Student: The target is a DUF1893 domain-containing protein from Bacillota: MVYRQLGKTGLSADGAGLSRLRGRLEREDLTCIVQKGDRILTSRRRGIRPLLEWIAQGEDLRGASAADKIVGKAAALLYVLMGVKEVFAGTLSESGLAVLTRNGVQAEYAVLAPHIVNRAGTGLCPMEETVLAIDDPAAAYVALREKAEKLRHMTTQ

The starting minibinder has 84 residues: GDDDDEDGKYGSISFTAEEFYEAVLEYLDDPEDREIAKWYAKNGPAGTRVRQKGADPDDEEALKEFLRGMIRVARELKKAAEAQ

Backbone model:
Amino acid sequence: MVYRQLGKTGLSADGAGLSRLRGRLEREDLTCIVQKGDRILTSRRRGIRPLLEWIAQGEDLRGASAADKIVGKAAALLYVLMGVKEVFAGTLSESGLAVLTRNGVQAEYAVLAPHIVNRAGTGLCPMEETVLAIDDPAAAYVALREKAEKLRHMTTQ
Amino acid sequence: GDDDDEDGKYGSISFTAEEFYEAVLEYLDDPEDREIAKWYAKNGPAGTRVRQKGADPDDEEALKEFLRGMIRVARELKKAAEAQ
């Protein structure tokens, strides 16, 4: 049964590294965790702001592994820009999977969803809307930073 | 936690693009699905693997659901490639 070849794939040894990060994600109630060697970055914040900040700080995450509760197209483009080699997502959108796959990032998920919706369930979240027509990771980063900054100014006085 | 290892019960479903095409030929009958899978095997990223955790590879309906999800993703990839 060719489709059952566990451990021979392109992923870390049988997905063991991603399983460890997934375990930490759940046990520590994190929204995301990224690991390269001994460097581990974590966050409990919802959304993609932690990813934007790590990119802006110049973190060298090429070849890292990531686990995240929810990955849509926006997060997927940022993970590609970071150069991660593999991602586990609790929920992965179809567009997010398309981004990871097109860019050679190994993808694991528990649930594949048609899209990532806003909190009310009525439409796409603002960051997903921002990248609907953007496929270049660097362009997505710029657009998402601008969107995040606009949202900050709208909520502060 | 240590009480929450549901993926270990069922293993996972995992395919490269070529393995995916072979599975589509075996388990799905729709000619359109087969054409999309063929396109993806030819034009998709060689060696990149997709894995669904907690899905039983011996459950034919779970396997078909995985394949249908991958078909939708492959259609999106093809549409994006054609819009260039």

Where do they meet?

Tutor: The binder's second strand pairs, backbone to backbone, with target Ala107 and Tyr109, while its fourth helix lies against the target's helical stretch from Glu94 to Arg102. All structures and binding outcomes here are computed, not measured.

Student: The first trial is Arg72Gln. In the fourth helix, Arg72 forms a salt bridge with target Glu94. What happens?

Tutor: The variant comes out far behind the start in the prediction, with no reliable placement on the target. Glutamine is shorter and neutral, so losing the charge pair is a likely cause.

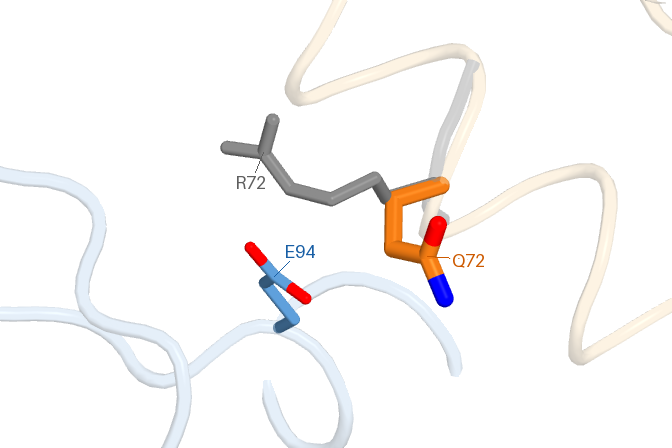
Arg72Gln overlaid on the earlier pose near target Glu94, with the old side chain gray, the new one orange and target residues blue. These views use one predicted model apiece and draw its polar contacts as dashes; the text follows the consensus of the predictions, so the two can differ.

Student: What about Asp58Glu, at a loop position without steady target contact?

Tutor: It is far inferior by the score, and its docking is uncertain. The contacts don't explain why one extra methylene costs so much.

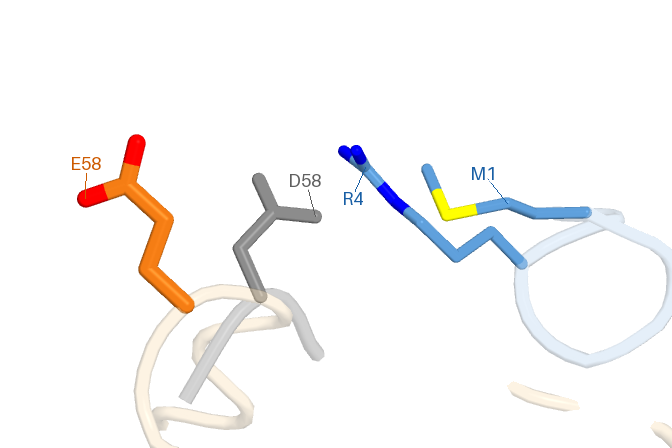
Asp58Glu overlaid on the earlier pose, with target Met1 and Arg4.

Student: Next come Lys53Arg and Leu63Ile. Strand residue Lys53 touches target Phe88 and Glu108 and pairs with Tyr109; Leu63, in the fourth helix, has no steady partner.

Tutor: The pair comes out ahead and becomes the incumbent. In a shifted pose, Arg53 keeps the backbone pairing and gains a salt bridge to target Glu108, despite nearing the target's like-charged Arg22. Binder Val50 also reaches target Tyr109. Ile63 makes no lasting contact, so the bridge may explain the gain, but neither replacement is tested alone.

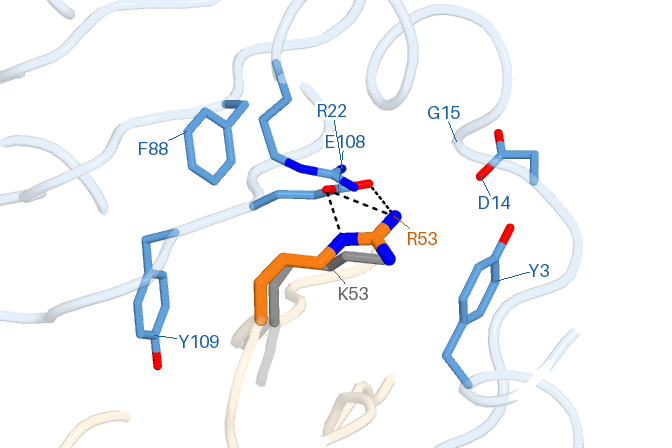
Lys53Arg with target Arg22, Phe88, Glu108 and Tyr109.

Student: And Asp5Met, Phe15Met and Tyr40Thr together? Asp5 has no regular contact, first-strand Phe15 rests on target Thr9, and third-helix Tyr40 on target Thr101.

Tutor: They fall far behind the incumbent, without a dependable predicted pose. Removing two aromatic rings may cost packing, though the blame cannot be divided.

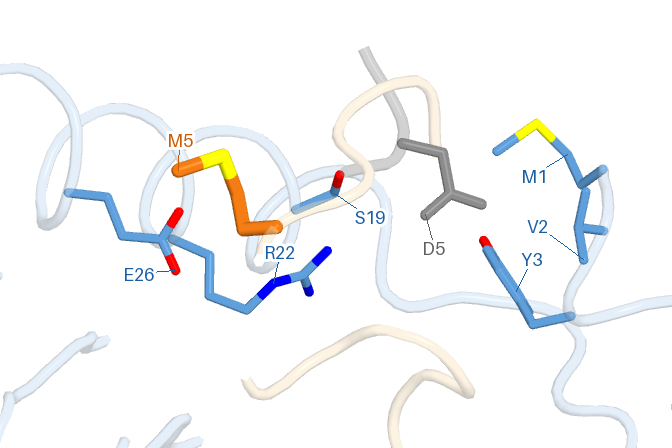
Asp5Met overlaid on the earlier pose, with target Tyr3, Ser19 and Arg22.

Student: Ser14, in the first strand, shares a backbone hydrogen bond with target Gly10. How does Ser14Asn fare?

Tutor: By the score it is far inferior, and no clear pose emerges. Asparagine generally suits strands less well, which might disturb that pairing.

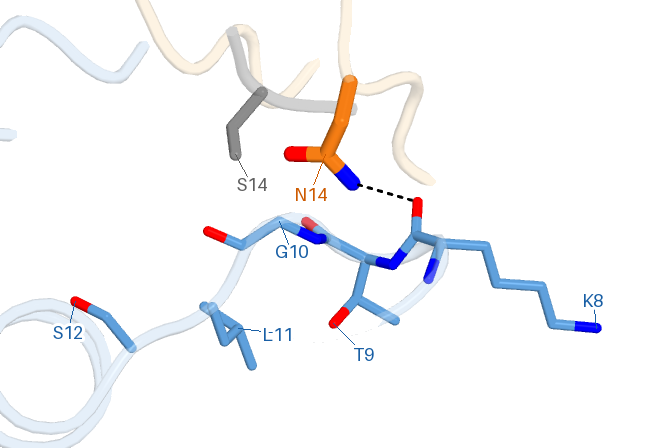
Ser14Asn beside target Thr9, Gly10 and Leu11.

Student: What of Arg72Tyr with Ala80Val? Arg72 bridges to target Glu94, and Ala80, further along the helix, grazes target Arg102.

Tutor: The prediction puts them far behind. Tyr72 lies against Glu94 without a salt bridge, and Val80 meets Arg102. Binder Arg53 gains a hydrogen bond to target Ser19, but binder Val50, Val73 and Glu76 each lose packing. The new contacts apparently cannot cover the losses.

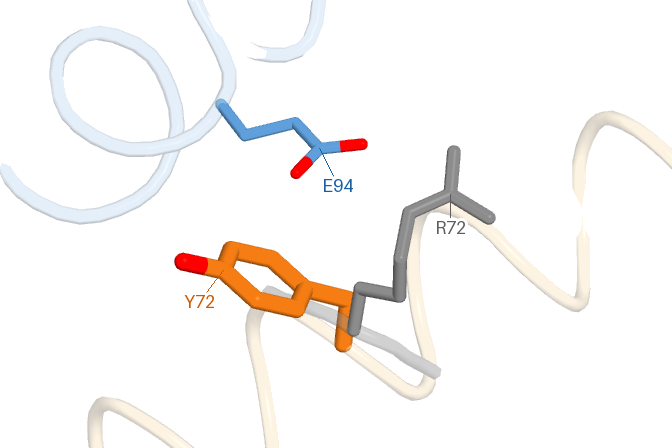
Arg72Tyr beside target Glu94.

Student: Leu77, on that same helix, nestles against target Ala98, Thr101 and Arg102. What does Leu77Tyr do?

Tutor: It proves far inferior by the score, leaving the placement unresolved. The ring is probably too large for the space leucine fills.

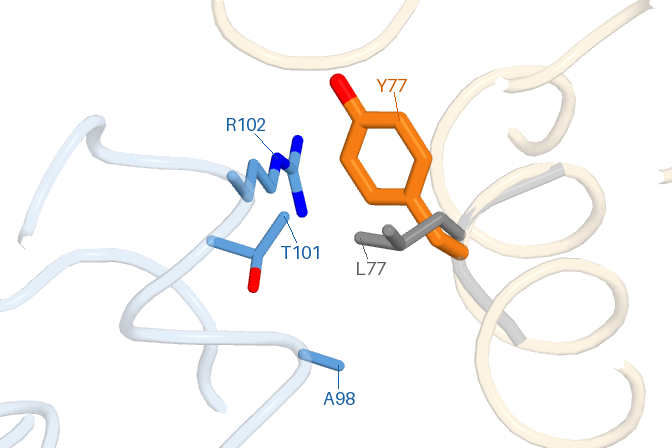
Leu77Tyr overlaid on the earlier pose, with target Ala98, Thr101 and Arg102.

Student: Another trial combines Gly11Phe, in a loop without steady contact, with Arg72Tyr at the bridge to target Glu94.

Tutor: That lands far behind in the prediction, with no trustworthy pose. The missing charge is again a suspect, although replacing a flexible glycine could also hurt.

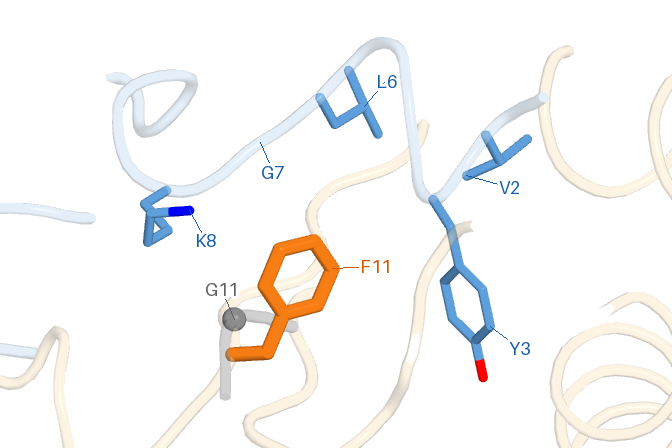
Gly11Phe with target Leu6, Gly7 and Lys8.

Student: How about Ser14Thr, where the backbone bonds to target Gly10?

Tutor: It is about level by the score, so the incumbent stays. The pose shifts, Thr14 merely brushes target Gln5, and binder Val50 leaves target Tyr109. Threonine keeps a hydroxyl and suits strands, perhaps explaining why it is tolerated where asparagine is not.

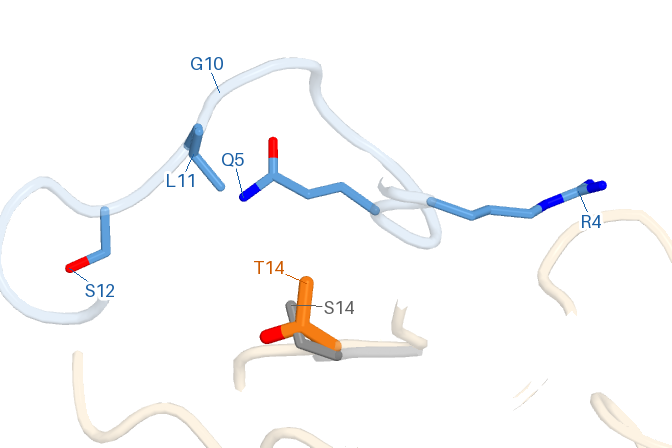
Ser14Thr with target Gln5 and Gly10.

Student: Now Val50Gln and Gly69Ile. Strand residue Val50 contacts target Leu97 and Tyr109; Gly69, in the fourth helix, just reaches target Leu112.

Tutor: Together they are far inferior by the score and cannot be placed confidently. A polar amide in a hydrophobic patch could be responsible, as could crowding by isoleucine.

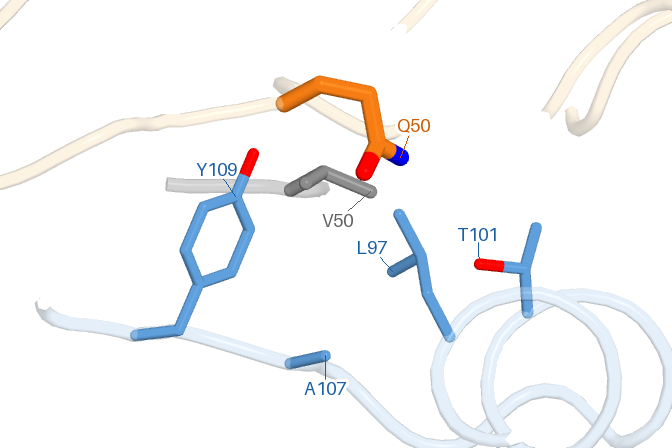
Val50Gln with target Leu97 and Tyr109.

Student: Loop residue Gly47 lightly touches target Gln106. What follows from Gly47Phe?

Tutor: The design comes out far behind in the prediction. Phe47 finds target Thr101, but the binder shifts: its Tyr40 and Phe66 lose their packing, and its Arg49 loses a hydrogen bond to target Gln106. The loop may need glycine's flexibility.

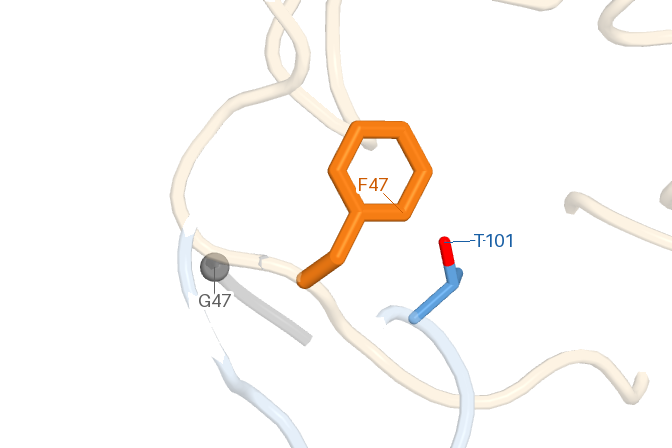
Gly47Phe near target Thr101, with the old binder overlaid on the new pose.

Student: And Thr48Val next door? Thr48 only skims target Gly104, Val105 and Gln106.

Tutor: This one is superior by the score and is carried forward. Val48 settles against target Thr101 and Gly104 in a shifted pose, while binder Tyr40 leaves Thr101. Swapping a hydroxyl for a methyl preserves the branched shape and probably improves nonpolar packing.

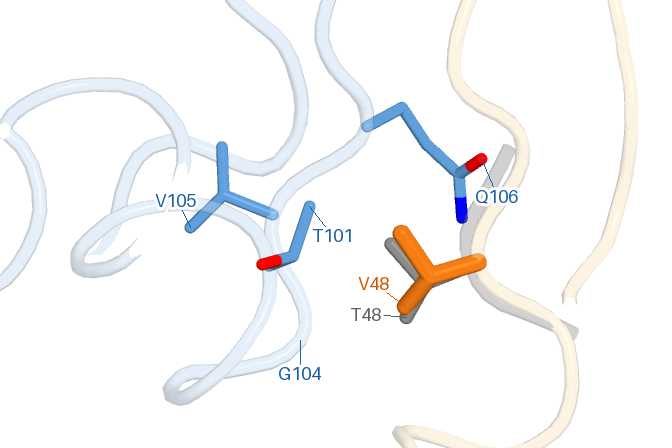
Thr48Val with target Thr101, Gly104, Val105 and Gln106.

Student: What about Ser12Asn? This first-strand serine makes glancing contact with target Leu6 and Gly7.

Tutor: It comes out behind in the prediction. The pose moves and Asn12 holds no steady contact; a small side chain may fit this strand better.

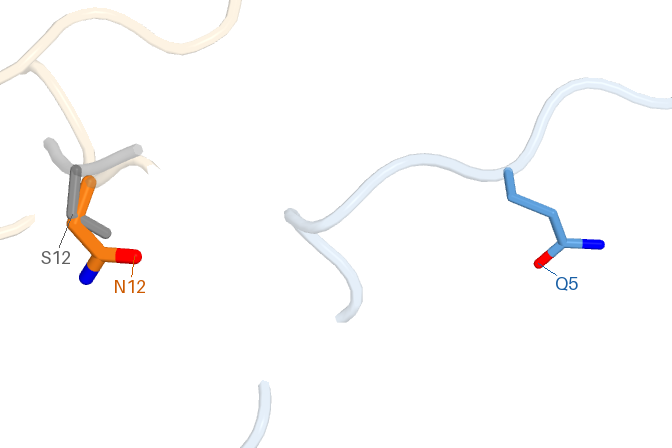
Ser12Asn with target Gln5.

Student: Then Val48Leu, Arg51Gln and Pro57Ser. Val48 sits on target Thr101 and Gly104. Arg51 pairs with the target strand and bridges to its Glu108, while loop residue Pro57 has a backbone hydrogen bond to target Arg4.

Tutor: The combination is far inferior by the score, with no convincing pose. A lost salt bridge, a bulkier leucine or a loosened loop could each contribute.

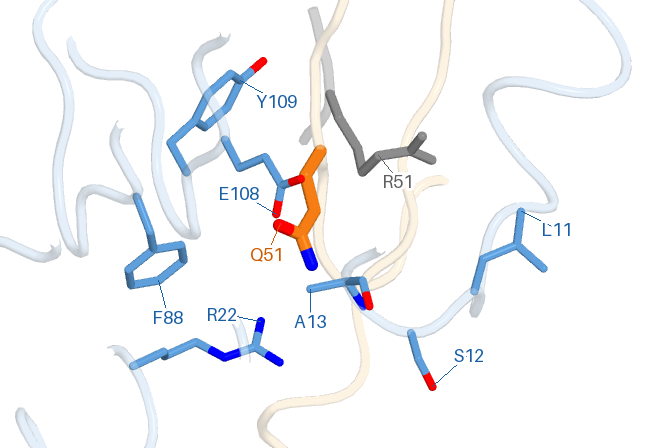
Arg51Gln with target Phe88, Glu108 and Tyr109.

Student: Lys38Glu reverses a charge in the third helix, where Lys38 has no steady target contact. Does it matter?

Tutor: The prediction is essentially unchanged, and the replacement is not kept. Although the pose shifts, Glu38 also finds no partner, which may explain the indifference.

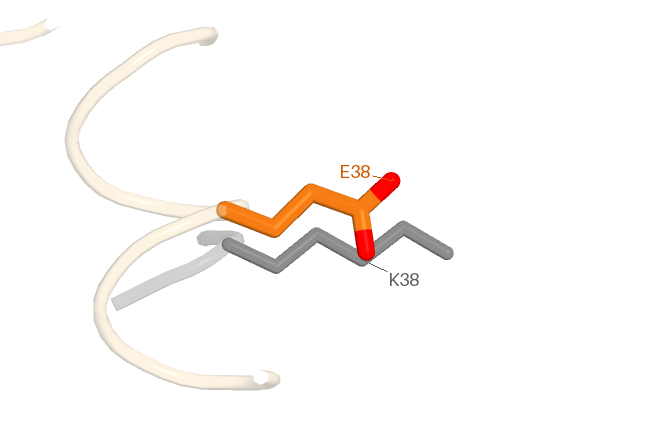
Lys38Glu, with no target residue close enough to draw.

Student: What does Arg72Leu do at the salt bridge with target Glu94?

Tutor: It leaves the design far behind in the prediction. Leu72 still touches Glu94, but the pose shifts and binder Glu76 loses its hydrogen bond to target Ser95. Alongside glutamine and tyrosine, leucine suggests that this position needs its positive charge.

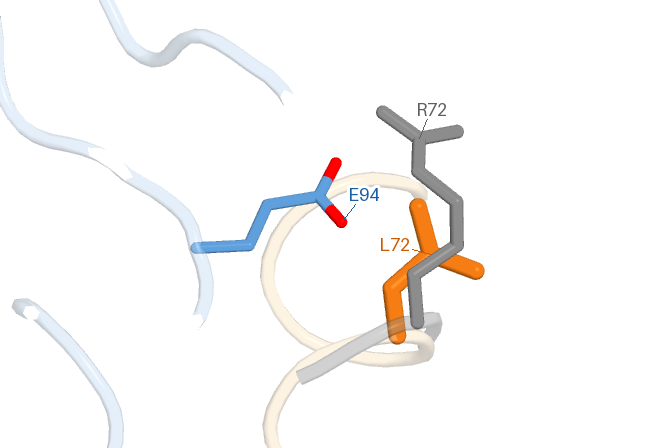
Arg72Leu beside target Glu94.

Student: Consider Gly8Asp, Val24Ala and Gly44Met, in the first helix, second helix and a loop. None of the old residues consistently touches the target.

Tutor: The trio is superior by the score and becomes the incumbent. Met44 now lies against target Arg102, while Asp8 and Ala24 have no steady contacts. Binder Pro45 loses its packing with target Thr101, and binder Glu76 with target Ala98. Methionine may help by covering the arginine's hydrocarbon stem, but its contribution is not isolated.

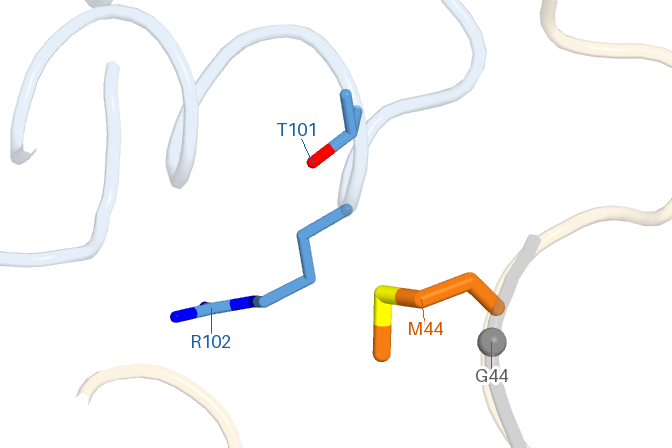
Gly44Met with target Thr101 and Arg102.

Student: And Glu22Arg with Arg53Val? Binder Glu22, in the second helix, has no steady partner; Arg53 touches target Phe88, bridges to Glu108 and pairs with Tyr109.

Tutor: They roughly tie with the incumbent by the score and are not adopted. In a shifted pose, Val53 keeps the backbone bond and contacts target Glu108 and Ala110; binder Arg22 finds no partner. Valine's packing and preference for strands may offset the lost bridge.

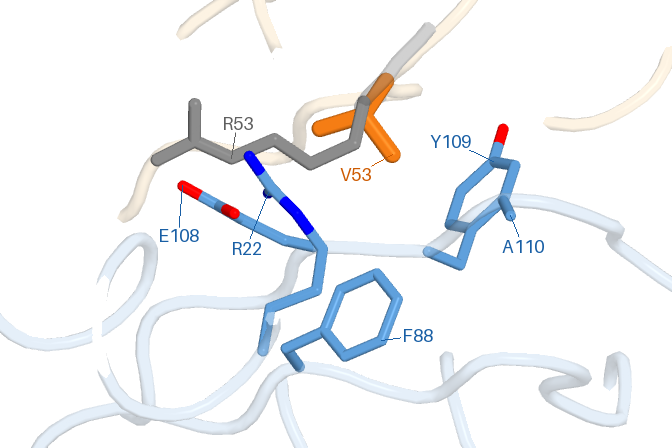
Arg53Val with target Glu108, Tyr109 and Ala110.

Student: Which design is best overall?

Tutor: The one carrying Gly8Asp, Val24Ala, Gly44Met, Thr48Val, Lys53Arg and Leu63Ile. It comes out far ahead of the start, with a confidently predicted interface: GDDDDEDDKYGSISFTAEEFYEAALEYLDDPEDREIAKWYAKNMPAGVRVRQRGADPDDEEAIKEFLRGMIRVARELKKAAEAQ

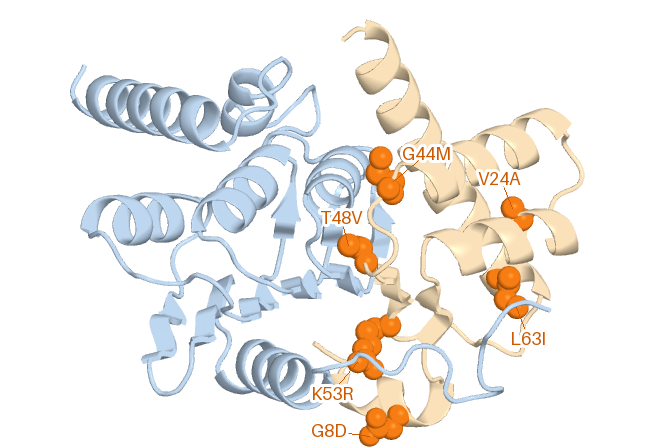
The final complex, with the target pale blue, the binder pale orange and side chains that differ from the start as orange spheres.

Student: So what does this target want from a binder?

Tutor: The predictions favor a binder strand, Arg49 to Arg53, paired with target Ala107 and Tyr109, with hydrophobic Val50 on target Leu97 and Arg51 bridging to target Glu108. Position 53 appears to accept either arginine or valine, both of which keep the backbone pairing.

On the binder's fourth helix, they favor positive Arg72 opposite target Glu94, aliphatic Val73 and Leu77 around target Ala98, aromatic Phe66 on target Tyr109, and Glu76 hydrogen-bonded to target Ser95. In the loop before the pairing strand, they favor compact, nonpolar Val48 and possibly Met44.

They argue against neutral residues at binder position 72, large rings at 47 or 77, and asparagine at 12 or 14.